The target is a HEAT repeat domain-containing protein from Nostocales.

Target sequence: MLQLAPTDSVAIVASFLFDPKEQICELAALTLGESRLEEAFDLLRNCWQQTRNVELRGTLLLAIGMLRQDKAIDYLISIVAQGKDIDAKDAIAALAIYREDRELWQRVDQASKQRANQ

Starting nanobody, numbered sequentially rather than by an antibody scheme: EVQLVESGGGLVQPGGSLRLSCAASGRIPNIDFMGWYRQAPGKGRELVAGIFVELGVTGYADSVKGRFTISRDNAKNTLYLQMNSLRPEDTAVYYCAFDGPPDGSGLGEFEDYWGQGTLVTVSS

Backbone model:
Amino acid sequence: MLQLAPTDSVAIVASFLFDPKEQICELAALTLGESRLEEAFDLLRNCWQQTRNVELRGTLLLAIGMLRQDKAIDYLISIVAQGKDIDAKDAIAALAIYREDRELWQRVDQASKQRANQ
Amino acid sequence: EVQLVESGGGLVQPGGSLRLSCAASGRIPNIDFMGWYRQAPGKGRELVAGIFVELGVTGYADSVKGRFTISRDNAKNTLYLQMNSLRPEDTAVYYCAFDGPPDGSGLGEFEDYWGQGTLVTVSS
Repeated sequence: MLQLAPTDSVAIVASFLFDPKEQICELAALTLGESRLEEAFDLLRNCWQQTRNVELRGTLLLAIGMLRQDKAIDYLISIVAQGKDIDAKDAIAALAIYREDRELWQRVDQASKQRANQ
Repeated sequence: EVQLVESGGGLVQPGGSLRLSCAASGRIPNIDFMGWYRQAPGKGRELVAGIFVELGVTGYADSVKGRFTISRDNAKNTLYLQMNSLRPEDTAVYYCAFDGPPDGSGLGEFEDYWGQGTLVTVSS
């Protein structure tokens, strides 16, 4: 089983985030998320900001959460607080792997309360 | 002109293993992705494993990760799927597919090459 090589592999896999076949895009997103490589965050986020495909958008946020990076978690929490309703729901789902992390989940709850006070 | 032929399917008990092969009859230029898909009765076709060809990076759907291994033999033009720890939920027709541009003419349309499928049944 091959792990992602550093920078070159990230760029190759990321080029498939815009593949015309949705399932290949989703596999690329999951592969980048599982790699936990720091470079993957910007690539996944940029694709998420550009695509209109609702299912792919959800998978991209899930992949961002899989990175287990502070900046990725901060980004997801900002979407919970200030994003569109559908994106906030997807971001909460992507953060679900951290539900047993009490401090992180308190941040998610607080972001949800902020959106309700708008 | 190029044909993909899958083999290696069959009946196996839960926990067992199978190795699927996909042989291409000739070279397809500019292939950039190779994948194994499966289709269970009443479900859509699902991509379960792929190779991003340039650097040989592999990816897996969560449902098969840790149990299935995709690999290729460039000299034989063959794609493999090693399936271990098989479960009844893995029962499906398995298809290989190669993605590449048509003939390299620059007309811009991608062309898929698909096999006819091989049946895997996991049953006690």

All structures and changes in binding described here are computed predictions, not laboratory measurements.

The first candidate, F52V, shrinks the binder's Phe52, a CDR2 residue that rests against Val13, Phe16, Leu27, Ala28 and Thr31 on the target's helices. The binder is predicted to be far looser than the starting design, which remains the incumbent. No reliable bound arrangement emerges, possibly because valine is too short to span the largely hydrophobic surface that the ring covers.

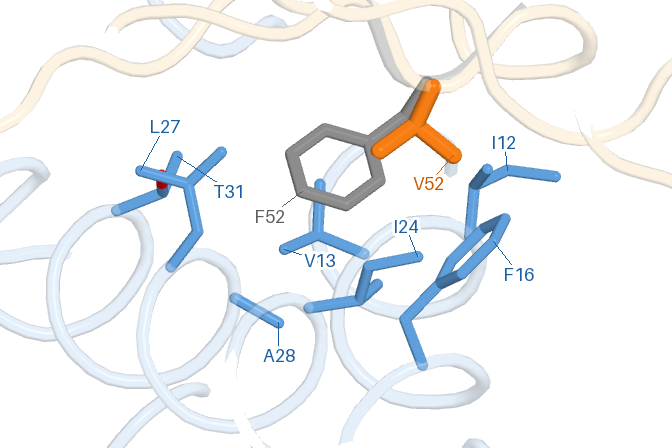
F52V laid onto the earlier pose, with the old side chain gray, the new one orange and target residues, including Val13, Phe16 and Leu27, blue. These views use one predicted model apiece and draw its polar contacts as dashes; the text follows the consensus of the predictions, so the two can differ.

G50V adds a side chain at CDR2's Gly50, which only grazes the target's Leu27. This variant is expected to bind much less tightly than the incumbent and is discarded. It cannot be placed on the target with confidence. There may be no room for a branched side chain here, or the backbone may need glycine's flexibility.

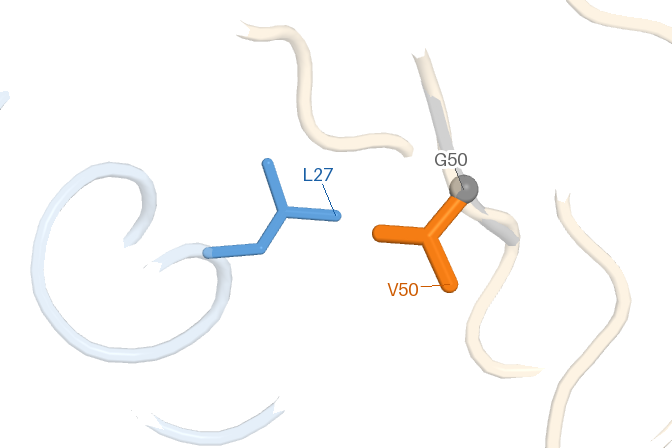
G50V laid onto the earlier pose, beside the target's Leu27.

E54V replaces Glu54, a CDR2 residue lying against the target's Ile12. By the prediction, it probably impairs binding severely, so glutamate stays. The modelled complex is too uncertain to interpret. Valine might seem a natural partner for isoleucine, and the original contact does not explain the loss.

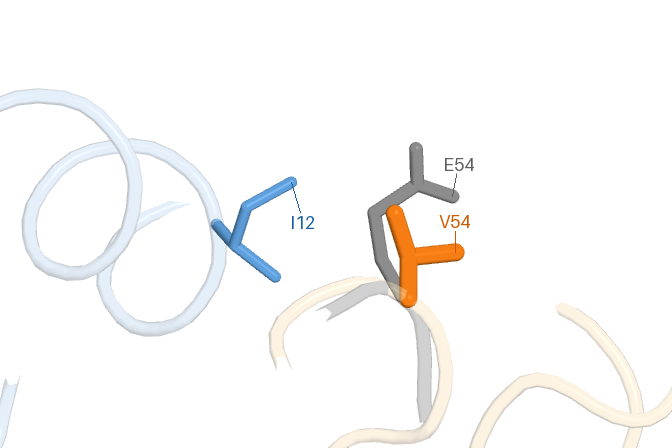
E54V laid onto the earlier pose, beside the target's Ile12.

P102R puts arginine in place of Pro102, a CDR3 residue with no lasting contact with the target. The binder is predicted to be tighter and becomes the incumbent. Arg102 forms a salt bridge with Asp19 in a target loop, suggesting that the long, positive side chain exploits a charge that proline leaves unused.

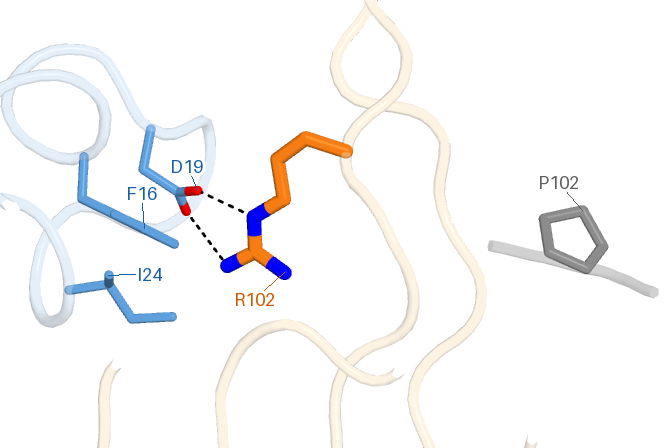
P102R in the new pose, with the target's Phe16, Asp19 and Ile24.

F110L alters CDR3's Phe110, whose ring leans on Pro20 and Lys21 in that same target loop. The variant is expected to bind less tightly than the incumbent and is set aside. Leu110 makes no persistent contact, although the binder's Asp99 now presses against the target's Lys21, and its Arg102 hydrogen-bonds to the target's Ser15. These gains apparently fail to offset the lost packing.

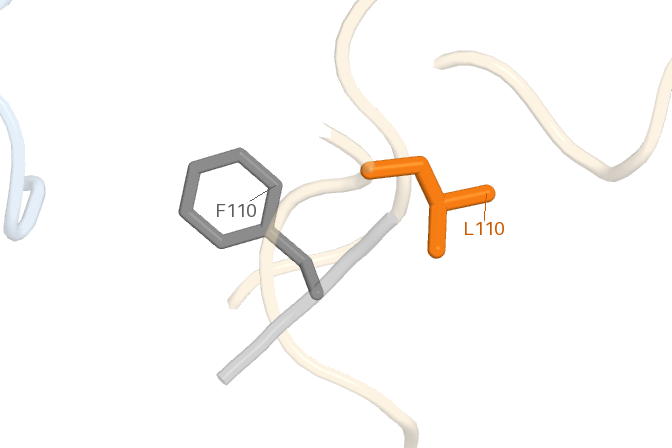
F110L in the new pose, with no target residue near enough to draw.

F110I exchanges the same Phe110, still against the target's Pro20 and Lys21, for isoleucine. The mutation improves predicted binding and joins P102R in the incumbent. Ile110 retains the contact with Pro20. Elsewhere, the binder's Leu55 reaches the target's Leu4, while its Asp32 eases away from the target's Phe16. Since leucine and isoleucine are the same size, the difference plausibly lies in shape, with branching near the backbone fitting this loop better.

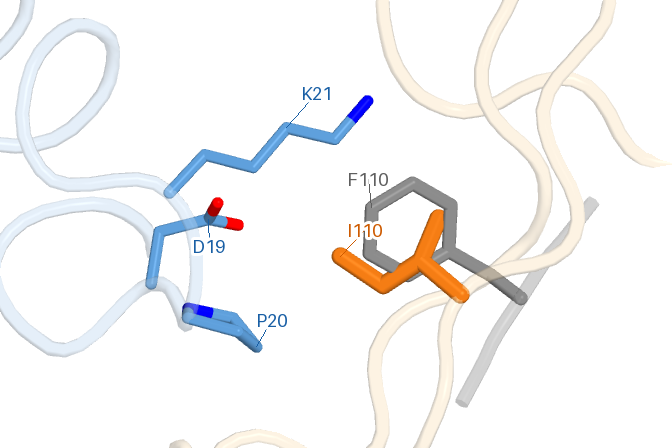
F110I with the target's Asp19, Pro20 and Lys21.

P29S changes Pro29 in CDR1, which has no regular partner on the target. The binder is computed to be roughly on par with the incumbent, and the mutation is not kept. Ser29 is likewise unengaged, as befits a position outside the interface. The binder's Leu55 loses touch with the target's Leu4 at no evident cost.

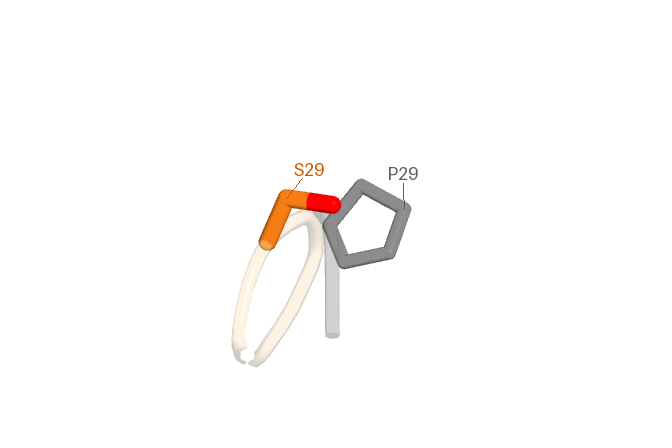
P29S, with no target residue near enough to draw.

D32I makes a hydrophobic residue of CDR1's Asp32, which now only brushes the target's Phe16. The variant is expected to bind far less tightly than the incumbent and is dropped. It yields no trustworthy complex. So faint a contact cannot account for the result, though aspartate may help to shape the binder's loop.

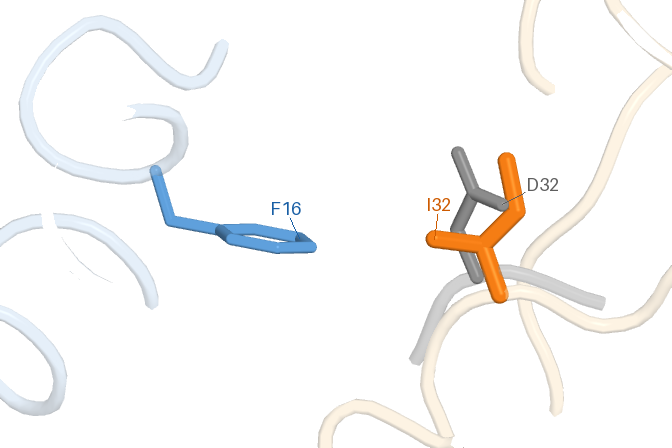
D32I laid onto the earlier pose, beside the target's Phe16.

F33I removes the ring of the neighboring Phe33, which sits against the target's Phe16, Ile24 and Leu27. The mutation impairs modelled binding, and the incumbent stands. Ile33 still meets Phe16 and Ile24 but not Leu27. In the binder's framework, Tyr37 gains contact with the target's Gln23, while Leu47 loses both its backbone hydrogen bond to that residue and its packing against the target's Ile24. The binder's Glu54 also leaves the target's Ile12. The smaller side chain seems to disturb how the whole surface is seated.

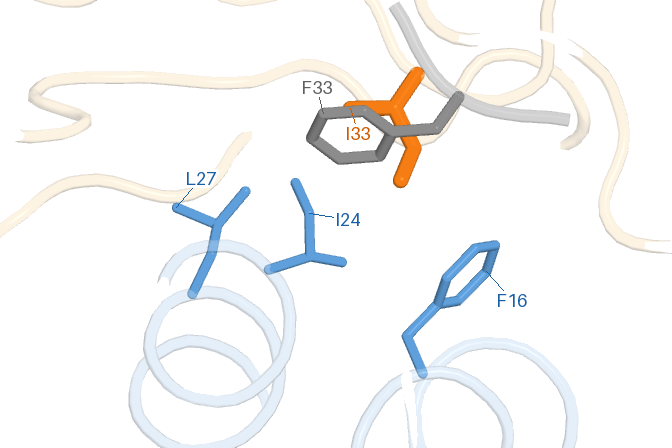
F33I with the target's Phe16, Ile24 and Leu27.

G106A adds a methyl group to Gly106 in CDR3, which skims the target's Phe18 and Pro20. The binder is predicted to be about level with the incumbent, so glycine remains. Ala106 finds no consistent partner, and the binder's Leu55 again parts from the target's Leu4. The contacts lost appear to contribute little.

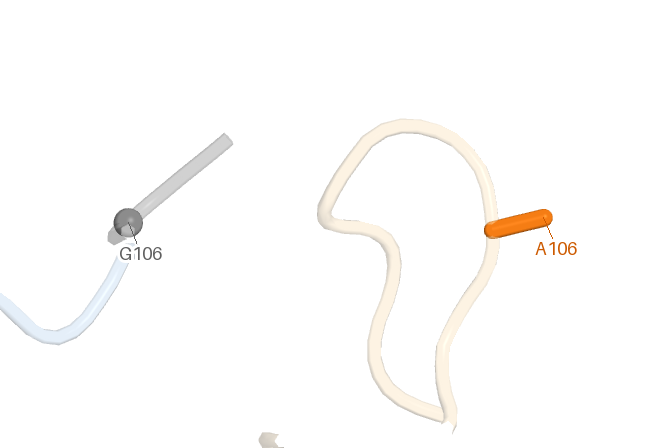
G106A in the new pose, with no target residue near enough to draw.

V57K introduces a positive charge at CDR2's Val57, which nestles against the target's Ser9 and Val13. The variant is expected to bind much more weakly than the incumbent and is rejected. Its position on the target is unresolved. A long, charged side chain is presumably hard to accommodate where a compact, nonpolar one sits.

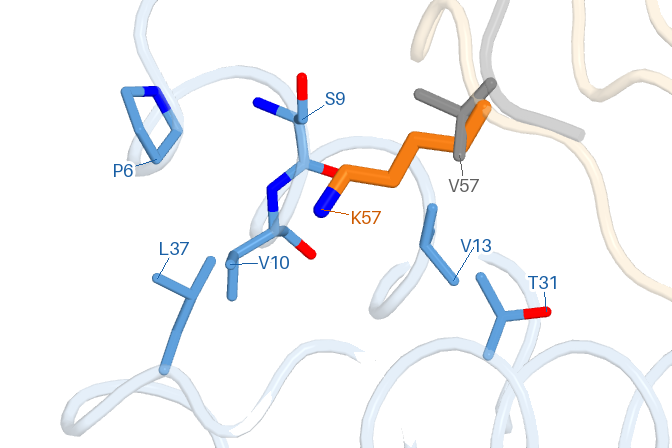
V57K laid onto the earlier pose, with target residues including Ser9, Val10 and Val13.

G106D places aspartate at the binder's Gly106, on the fringe of the target's Phe18 and Pro20. It makes essentially no difference to predicted binding and is not adopted. Asp106 has no stable contact. The binder's Val57 gains packing with the target's Leu2, and its Thr58 forms a hydrogen bond between backbones with the target's Met1. Meanwhile, the binder's Phe52 and Leu55 lose the target's Thr31 and Leu4, respectively. These shifts may cancel, with position 106 itself mattering little.

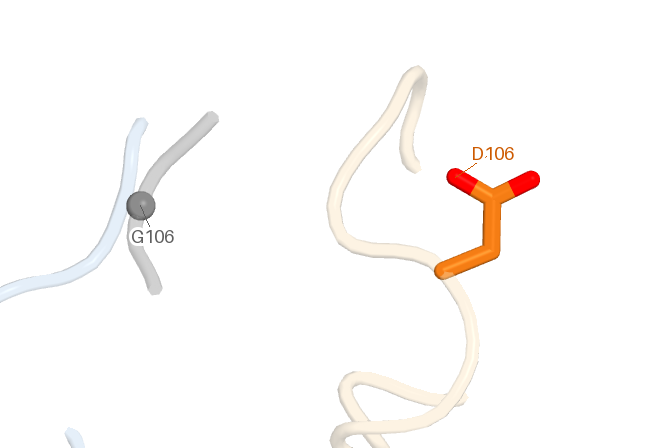
G106D in the new pose, with no target residue near enough to draw.

F52L substitutes leucine for the CDR2 ring that covers the target's Val13, Phe16, Leu27, Ala28 and Thr31. The binder is predicted to be far looser than the incumbent, and Phe52 is retained. As with valine, no dependable pose results. Hydrophobicity alone therefore seems insufficient, and this patch probably requires the breadth and flatness of an aromatic ring.

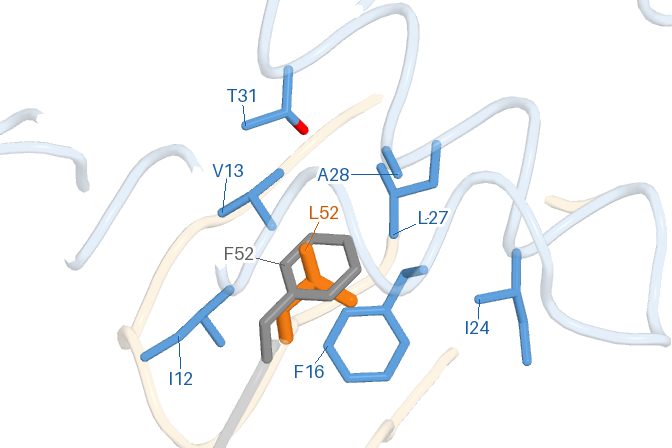
F52L with target residues including Val13, Phe16, Leu27, Ala28 and Thr31.

L55V shortens CDR2's Leu55, which contacts the target's Leu4, Asp8 and Ile12. The variant is expected to bind more tightly than the incumbent and replaces it. Val55 keeps Ile12 and trades the other partners for the target's Ser9, while the binder's Ile110 gains contact with the target's Lys21. A more compact side chain may let CDR2 settle more closely against the helix.

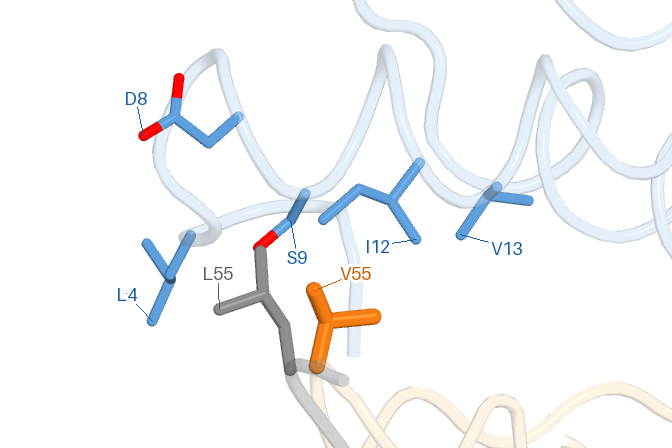
L55V with the target's Leu4, Asp8, Ser9, Ile12 and Val13.

I110P brings proline to CDR3's Ile110, now lying against the target's Pro20 and Lys21. It leaves computed binding about the same, and isoleucine stays. Pro110 only grazes Pro20, but the binder's Arg102 gains a hydrogen bond to the target's Ser15. That bond also appears with F110L without rescuing it, so proline's rigidity or its residual contact may be what compensates.

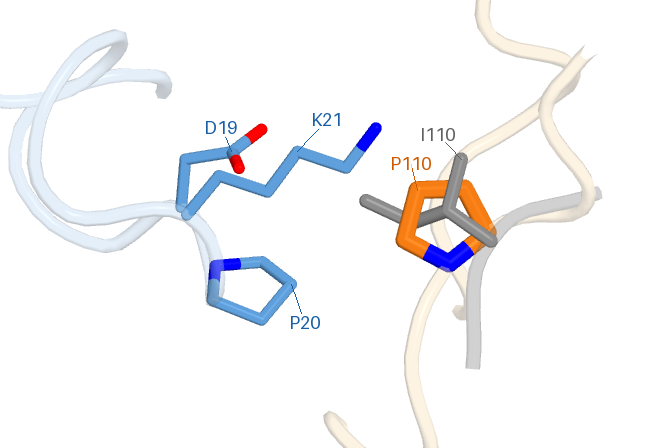
I110P with the target's Asp19, Pro20 and Lys21.

V57I slightly enlarges the binder's Val57, which at this stage touches the target's Leu2 and Val13. The binder is predicted to be on par with the incumbent, which is retained. Ile57 has the same partners, suggesting that the site tolerates a little more bulk when the side chain remains branched and nonpolar.

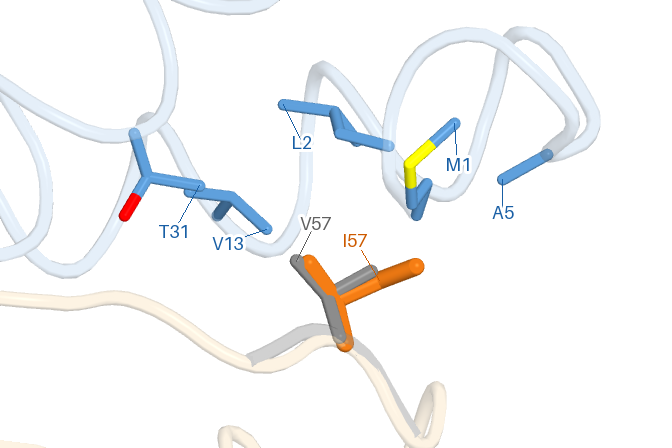
V57I with target residues including Leu2, Val13 and Thr31.

The best design overall is P102R+F110I+L55V, which has a confidently modelled interface and is predicted to bind far more tightly than the starting nanobody.

Final sequence: EVQLVESGGGLVQPGGSLRLSCAASGRIPNIDFMGWYRQAPGKGRELVAGIFVEVGVTGYADSVKGRFTISRDNAKNTLYLQMNSLRPEDTAVYYCAFDGPRDGSGLGEIEDYWGQGTLVTVSS

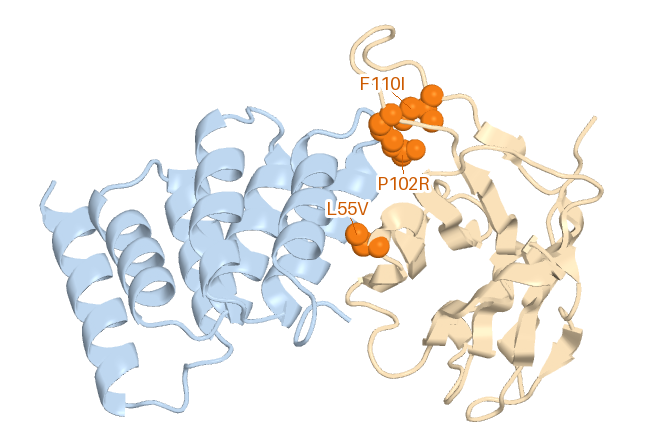
The whole final complex, with the target pale blue, the binder pale orange and the side chains changed by P102R+F110I+L55V as orange spheres.

Against this target, the predictions favor a binder that covers the hydrophobic face of the helices with aromatic rings. Phe52 spans the target's Val13, Phe16, Leu27, Ala28 and Thr31, while Phe33 covers the target's Ile24 and Leu27. Beside them, compact branched residues are preferred: valine at binder position 55, against the target's Ser9 and Ile12, and valine or isoleucine at 57, against its Leu2 and Val13.

At the target's loop from Asp19 to Lys21, the predictions favor complementary charge and shape from CDR3. Arg102 pairs with the target's Asp19, Asp99 and Asp112 pair with its Lys21, and Ile110 rests on its Pro20 and Lys21, with proline a tolerated substitute. The framework adds backbone hydrogen bonds from Arg45 and Leu47 to the target's Gln23 and a salt bridge from Lys65 to the target's Glu34, although no mutation tests these residues or the two aspartates.

The predictions argue against smaller aliphatic residues at binder positions 33 and 52, leucine at 110, lysine at 57 and valine in place of Gly50. They also favor keeping Asp32 and Glu54 over the hydrophobic replacements tried, even though these residues make little contact. Positions 29 and 106 appear indifferent to the substitutions examined.